The target is an Immunity protein 35 domain-containing protein from Flavobacteriales.

Target sequence: MLTDKEMLQIAERYLKKIGEGSIEAMIYSDDTIKKPYGNIYFFNSKKFILTGEFKYELGGNAPFLVEK

Starting nanobody, numbered sequentially along the chain: QVQLVESGGGSVQAGGSLRLSCAASGYLPNIRALGWFRQAPGKEREGVAALYTGDGSTYYADSVKGRFTVSLDNAKNTVYLQMNSLKPEDTALYYCAAARVFWPGYILPEIFKYWGQGTQVTVSA

All structures here are computed rather than measured, as is every verdict on whether a mutation strengthens, weakens or preserves binding.

## Mutant 1: Arg32Ala and Val101Ile

The binder's Arg32, in CDR1, rests against target Phe48 and Phe54, while Val101, in CDR3, nestles among target Tyr28, Asp31 and Phe42. With Arg32Ala and Val101Ile, predicted affinity is lower than that of the starting design, which remains the incumbent. No reliable binding arrangement emerges. Lost packing at 32 or crowding at 101 could be responsible.

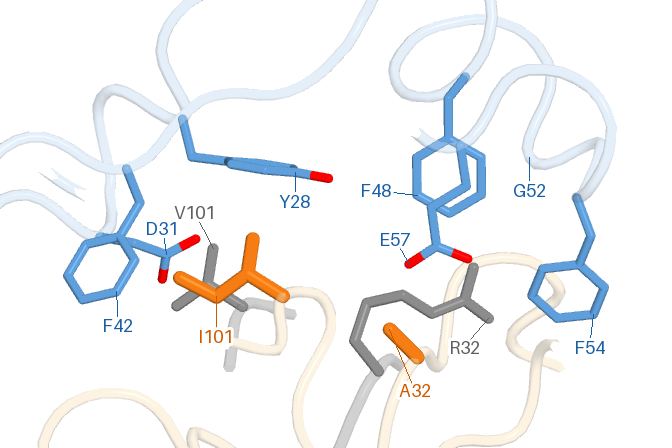
Val101Ile and Arg32Ala near target Tyr28, Asp31, Phe42, Phe48 and Phe54, with old side chains gray, new ones orange and target residues blue. Dashes in these pictures mark polar contacts in a single prediction; a bond that most other predictions lack is treated as absent in the text.

## Mutant 2: Thr53Arg

In CDR2, Thr53 only grazes target Phe54. For the Thr53Arg mutant, modelled affinity improves, making it the new incumbent. The arginine forms no persistent contact with the target, so the contacts leave this gain unexplained.

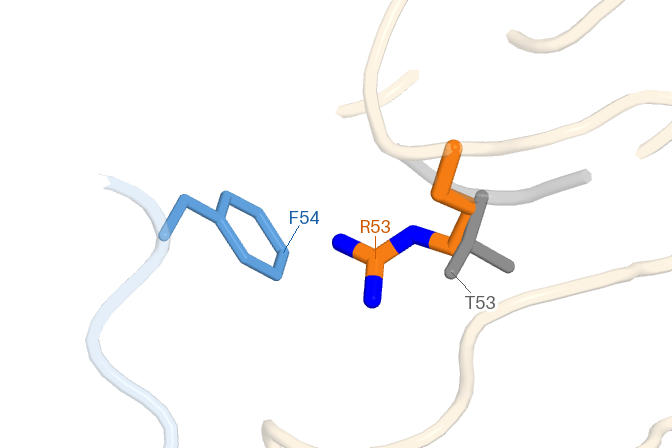
Thr53Arg beside target Phe54.

## Mutant 3: Trp103Tyr

Trp103, in CDR3, covers a hydrophobic patch formed by the target's strand residues Ile40 and Phe42 and loop residue Pro63. Introducing Trp103Tyr is predicted to lower binding, and the placement of the binder becomes uncertain. Tyrosine is still aromatic, but its smaller, more polar ring probably covers this patch less well than an indole.

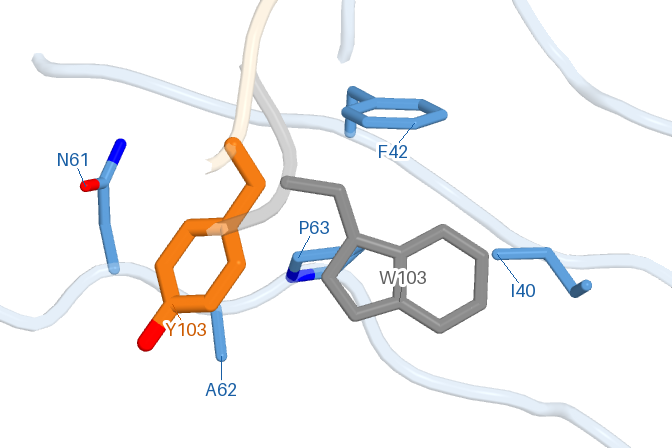
Trp103Tyr with target Ile40, Phe42, Asn61, Ala62 and Pro63.

## Mutant 4: Gly54Pro and Val101Ala

The binder's Gly54, in CDR2, brushes target Glu57, and Val101 fills the space by target Tyr28, Asp31 and Phe42. Together, Gly54Pro and Val101Ala are expected to lower affinity sharply. The complex cannot be modelled with confidence. Proline may restrict the CDR2 backbone and alanine may leave a cavity, but their effects cannot be separated.

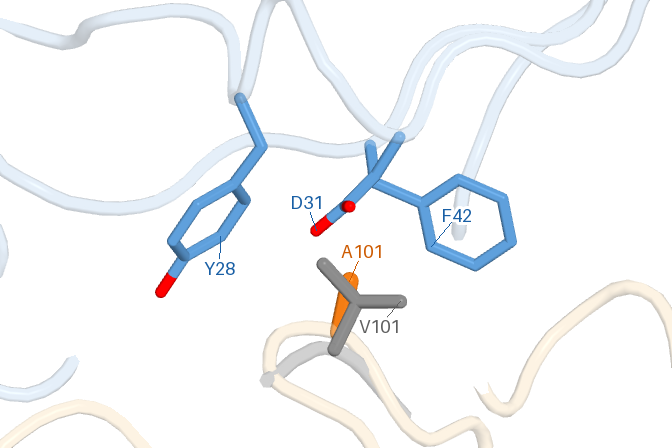
Val101Ala with target Tyr28, Asp31 and Phe42.

## Mutant 5: Phe102Glu

Phe102, in CDR3, makes only glancing contact with target Phe42 and Pro63. With Phe102Glu, computed affinity is diminished relative to the incumbent, and no dependable pose is found. A charge may be unwelcome beside this hydrophobic patch, or the ring may be needed to shape the binder's own loop.

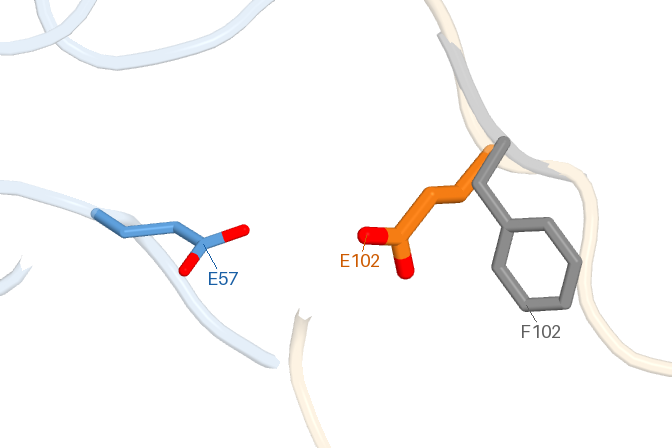
Phe102Glu near target Glu57.

## Mutant 6: Phe102Leu

The same Phe102, at the edge of target Phe42 and Pro63, now becomes leucine. Predicted affinity is lower than the incumbent's. Leu102 skims those residues and target Glu57, while binder Tyr52 loses its hydrogen bond to Glu57 and binder Ile111 leaves Phe42. Since a nonpolar replacement also falls short, charge is not the whole explanation: the phenyl ring probably helps position its neighbors.

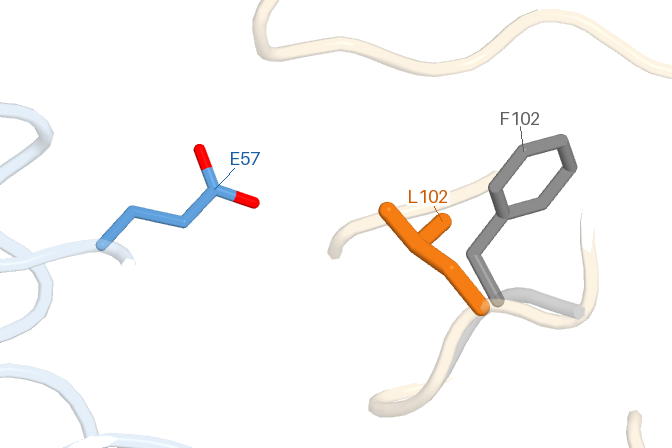
Phe102Leu near target Glu57.

## Mutant 7: Arg32Asp

In the incumbent, Arg32 lies against target Phe48 and forms a salt bridge with target Glu57. For the Arg32Asp mutant, modelled affinity declines steeply, with no trustworthy pose. The mutation removes the salt bridge and places a negative charge near the glutamate, so repulsion plausibly adds to the cost.

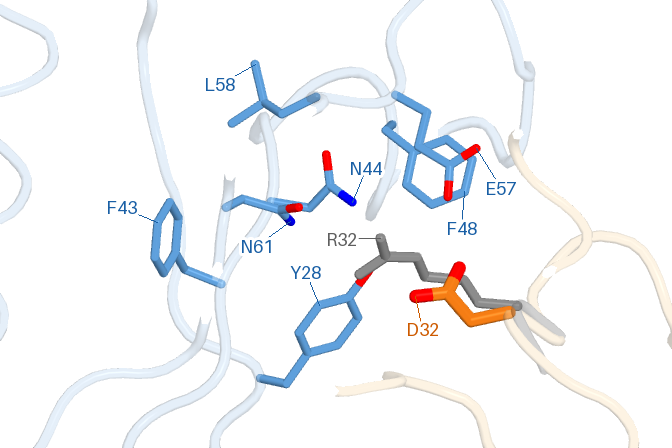
Arg32Asp, laid onto the earlier design's pose, with target residues including Phe48, Glu57, Leu58 and Asn61.

## Mutant 8: Trp103Val

Here valine replaces the tryptophan spanning target Ile40, Phe42 and Pro63. Introducing Trp103Val is predicted to weaken binding. Val103 keeps contact with Phe42 but reaches neither Ile40 nor Pro63. Taken with the tyrosine mutant, this suggests that the patch needs a broad nonpolar surface.

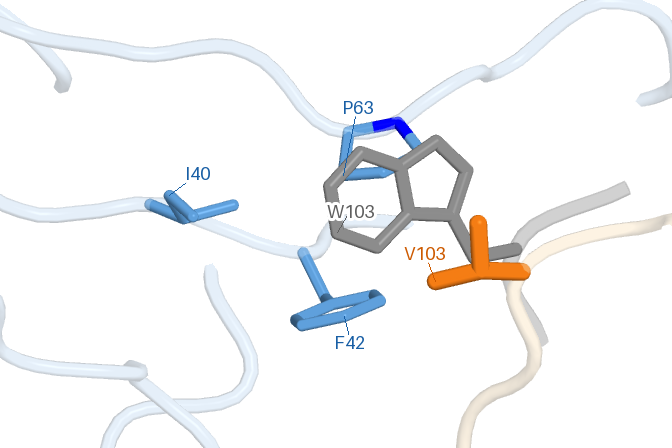
Trp103Val with target Ile40, Phe42 and Pro63.

## Mutant 9: Tyr52Arg and Trp103Tyr

Tyr52, in CDR2, hydrogen-bonds to target Glu57, and Trp103 sits on target Ile40, Phe42 and Pro63. Tyr52Arg with Trp103Tyr is expected to lower affinity.

Arg52 forms a salt bridge with Glu57, and binder Arg32 now packs against that glutamate. Tyr103 shifts to target Asn61, Ala62 and Pro63, binder Tyr106 moves onto Phe42 and Pro63, and binder Glu110 slips off target Ile33. Trp103Tyr was unfavorable alone, so it is the likelier cause.

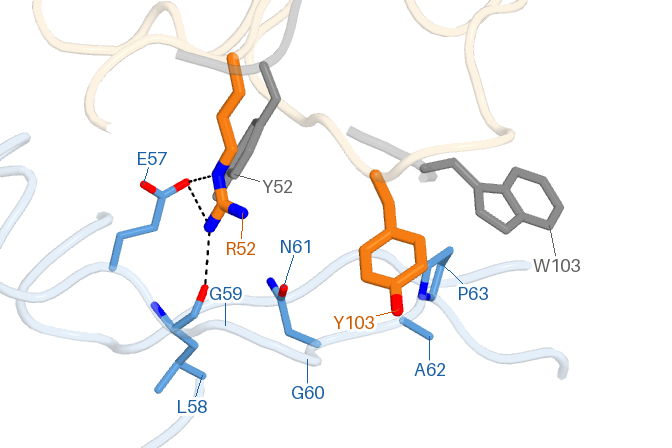
Trp103Tyr and Tyr52Arg along the target stretch from Glu57 to Pro63.

## Mutant 10: Tyr52Lys

This mutant changes only Tyr52, the hydrogen-bond partner of target Glu57. With Tyr52Lys, predicted affinity is about the same, and the incumbent stays. Lys52 forms a salt bridge with Glu57, but binder Trp103 moves from target Ile40 and Phe42 to Gly60, Asn61 and Ala62, and binder Glu110 loses target Ile33. The new charge pair may just offset the lost hydrophobic packing.

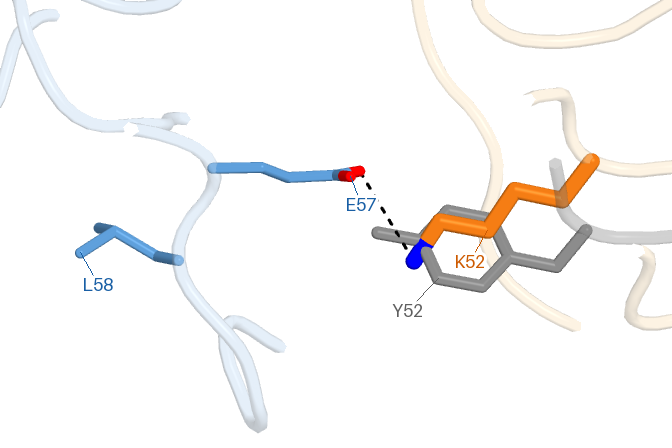
Tyr52Lys with target Glu57 and Leu58.

## Mutant 11: Val101Ile

Val101, tucked against target Tyr28, Asp31 and Phe42, is now mutated alone. For Val101Ile, computed affinity is far lower than the incumbent's, and no convincing complex forms. Isoleucine adds just one methylene group, which suggests a tightly fitted site. This mutation could also account for the loss in mutant 1, leaving the effect of Arg32Ala open.

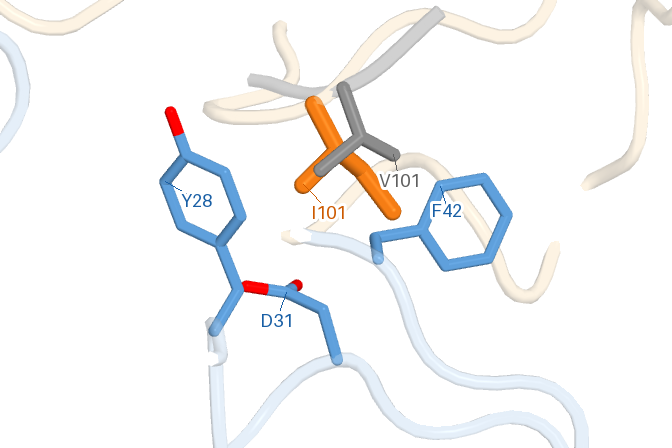
Val101Ile with target Tyr28, Asp31 and Phe42.

## Mutant 12: Tyr52Thr and Arg100Met

Tyr52 hydrogen-bonds to target Glu57, while Arg100, in CDR3, forms a salt bridge with Asp31 in a target helix. For the mutant carrying Tyr52Thr and Arg100Met, modelled affinity declines and the pose is unresolved. Threonine may be too short to reach its partner, and methionine cannot form a salt bridge. Either could explain the drop.

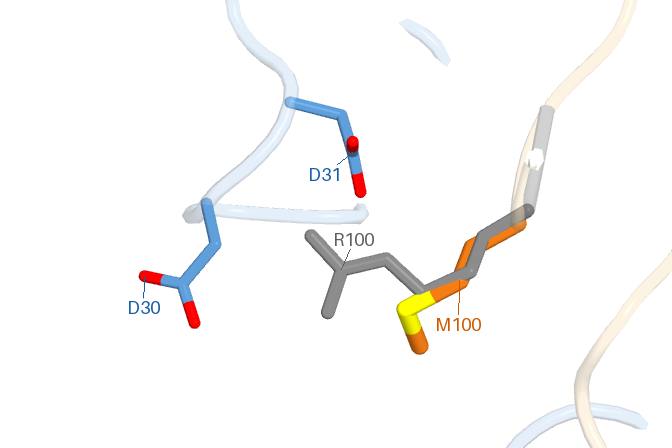
Arg100Met with target Asp30 and Asp31.

## Mutant 13: Glu110Leu

Glu110, in CDR3, leans on Ile33 and forms a salt bridge with Lys35, both in a target strand. Introducing Glu110Leu is predicted to reduce binding, and the binder has no well-defined placement. Leucine could suit Ile33 but offers nothing to the lysine's charge, so the salt bridge probably matters.

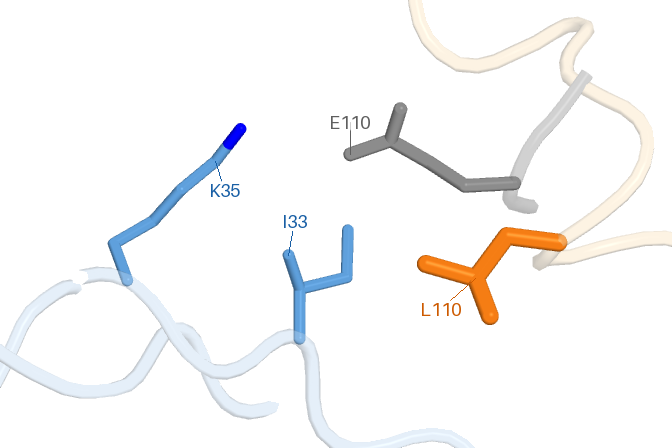
Glu110Leu with target Ile33 and Lys35.

## Mutant 14: Ala33Val and Gly54Phe

Ala33, in CDR1, has no lasting target contact, and Gly54 merely brushes target Glu57. Ala33Val with Gly54Phe is expected to raise affinity greatly, and both are carried forward in the new incumbent.

The binder's new Phe54 lies across the target loop at Glu57, Leu58 and Gly59, while Val33 stays out of contact. Binder Arg32 gains packing on Glu57 and Trp103 reaches target Ile33, although Tyr52 loses its bond to Glu57 and Ile111 leaves target Phe42. The surface covered by the new ring is the likeliest source of the gain, but an indirect contribution from Val33 remains possible.

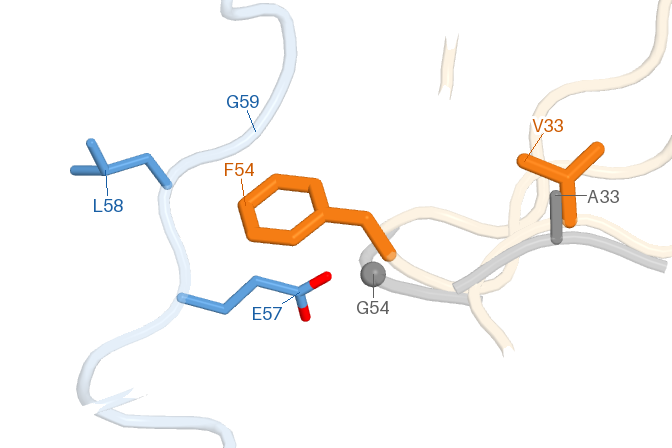
Gly54Phe and Ala33Val with target Glu57, Leu58 and Gly59.

## Mutant 15: Tyr106Lys

In the incumbent, Tyr106 of CDR3 makes no consistent contact with the target. With Tyr106Lys, predicted affinity improves, and the mutation is kept. The lysine makes no consistent contact either, so the interface offers no direct explanation.

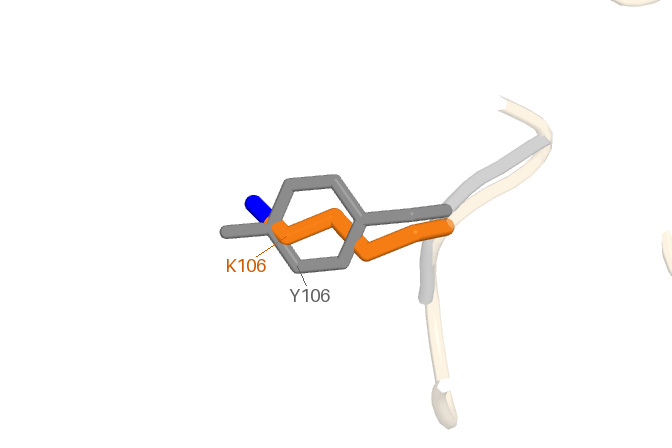
Tyr106Lys, with no target residue close enough to be drawn.

## Mutant 16: Arg32Ala and Tyr52Arg

Arg32 now packs against target Phe48, Phe54 and Glu57 and forms a salt bridge with the last, while Tyr52 hydrogen-bonds to the backbone of target Gly60. With Arg32Ala and Tyr52Arg, computed affinity is higher, and this mutant becomes the incumbent.

Ala32 has no stable contact, but binder Pro29 settles onto target Phe48, Gly52 and Phe54. Arg52 packs on target Gly59 and hydrogen-bonds to its backbone and to Asn61, while binder Pro104 loses target Ala62. Shortening residue 32 may let Pro29 take over the aromatic patch as Arg52 grips the loop. Both mutations appeared earlier in unfavorable pairs, which shows how little a double mutant says about either member.

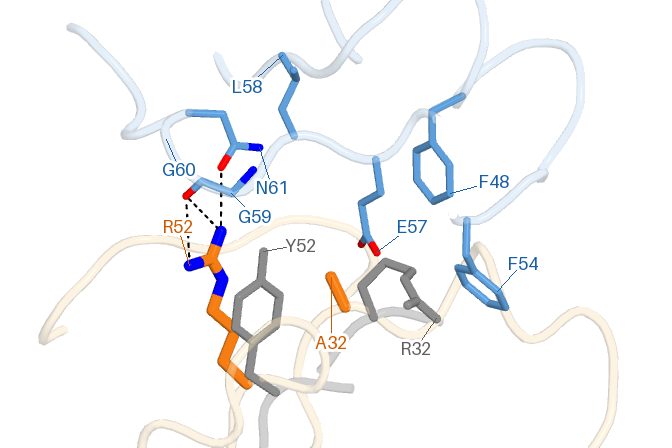
Tyr52Arg and Arg32Ala with target Phe48, Phe54 and the stretch from Glu57 to Asn61.

## Mutant 17: Phe54Thr and Arg100Asn

The binder's Phe54 covers target Glu57, Leu58 and Gly59, while Arg100 packs on target Tyr28 and Asp31 and pairs with the aspartate's charge. For the mutant carrying Phe54Thr and Arg100Asn, modelled affinity falls sharply, so neither is kept.

Thr54 touches target Phe54 and hydrogen-bonds to Glu57 but gives up Leu58 and Gly59. Asn100 only grazes Tyr28 and Asp31, and binder Pro29 leaves its patch. Binder Arg52 gains a salt bridge with Glu57, and binder Lys113 a hydrogen bond to the backbone of target Asp30. These polar gains apparently cannot replace the lost packing and charge pair, though the blame cannot be divided between the mutations.

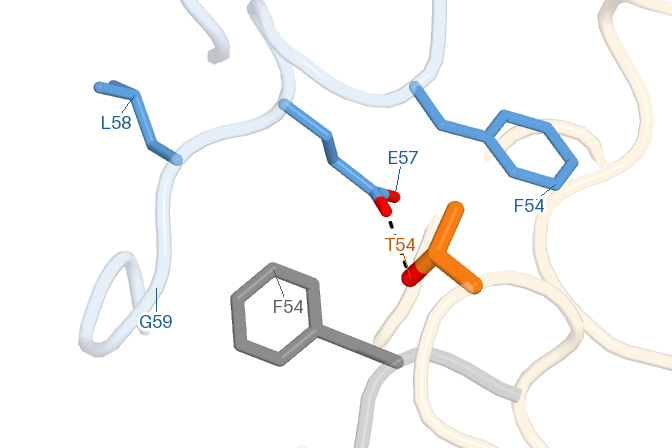
Phe54Thr with target Phe54, Glu57, Leu58 and Gly59.

## What the target wants

The best design is mutant 16, which carries Arg32Ala, Ala33Val, Tyr52Arg, Thr53Arg, Gly54Phe and Tyr106Lys. It has a confidently modelled interface and is predicted to bind far better than the starting nanobody.

Final sequence: QVQLVESGGGSVQAGGSLRLSCAASGYLPNIAVLGWFRQAPGKEREGVAALRRFDGSTYYADSVKGRFTVSLDNAKNTVYLQMNSLKPEDTALYYCAAARVFWPGKILPEIFKYWGQGTQVTVSA

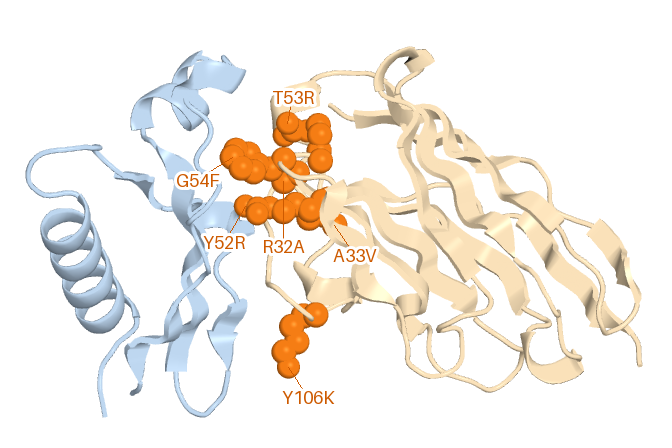
The whole final complex, with the target pale blue, the binder pale orange and side chains that differ from the start as orange spheres.

In CDR3, the predictions favor a precise hydrophobic fit: valine at 101 against target Tyr28, Asp31 and Phe42, phenylalanine at 102, and tryptophan at 103 across target Ile33, Ile40, Phe42 and Pro63. Complementary charges flank this core, with binder Arg100 facing target Asp31 and binder Glu110 facing target Lys35.

In CDR2, they favor an aromatic ring at 54 over the target's Glu57 to Gly59 loop and arginine at 52 to hydrogen-bond with target Gly59 and Asn61. In the final model, binder Arg53 also packs on target Phe54 and forms a salt bridge with Glu57. In CDR1, Pro29 covers target Phe48, Gly52 and Phe54, with a small residue at 32 favored alongside Arg52.

The predictions argue against enlarging Val101, shrinking Phe102 or Trp103, making Glu110 nonpolar, or placing an acidic residue at 32. Shrinking Val101 and removing the charge at 100 also look unfavorable, although those changes appear only in double mutants.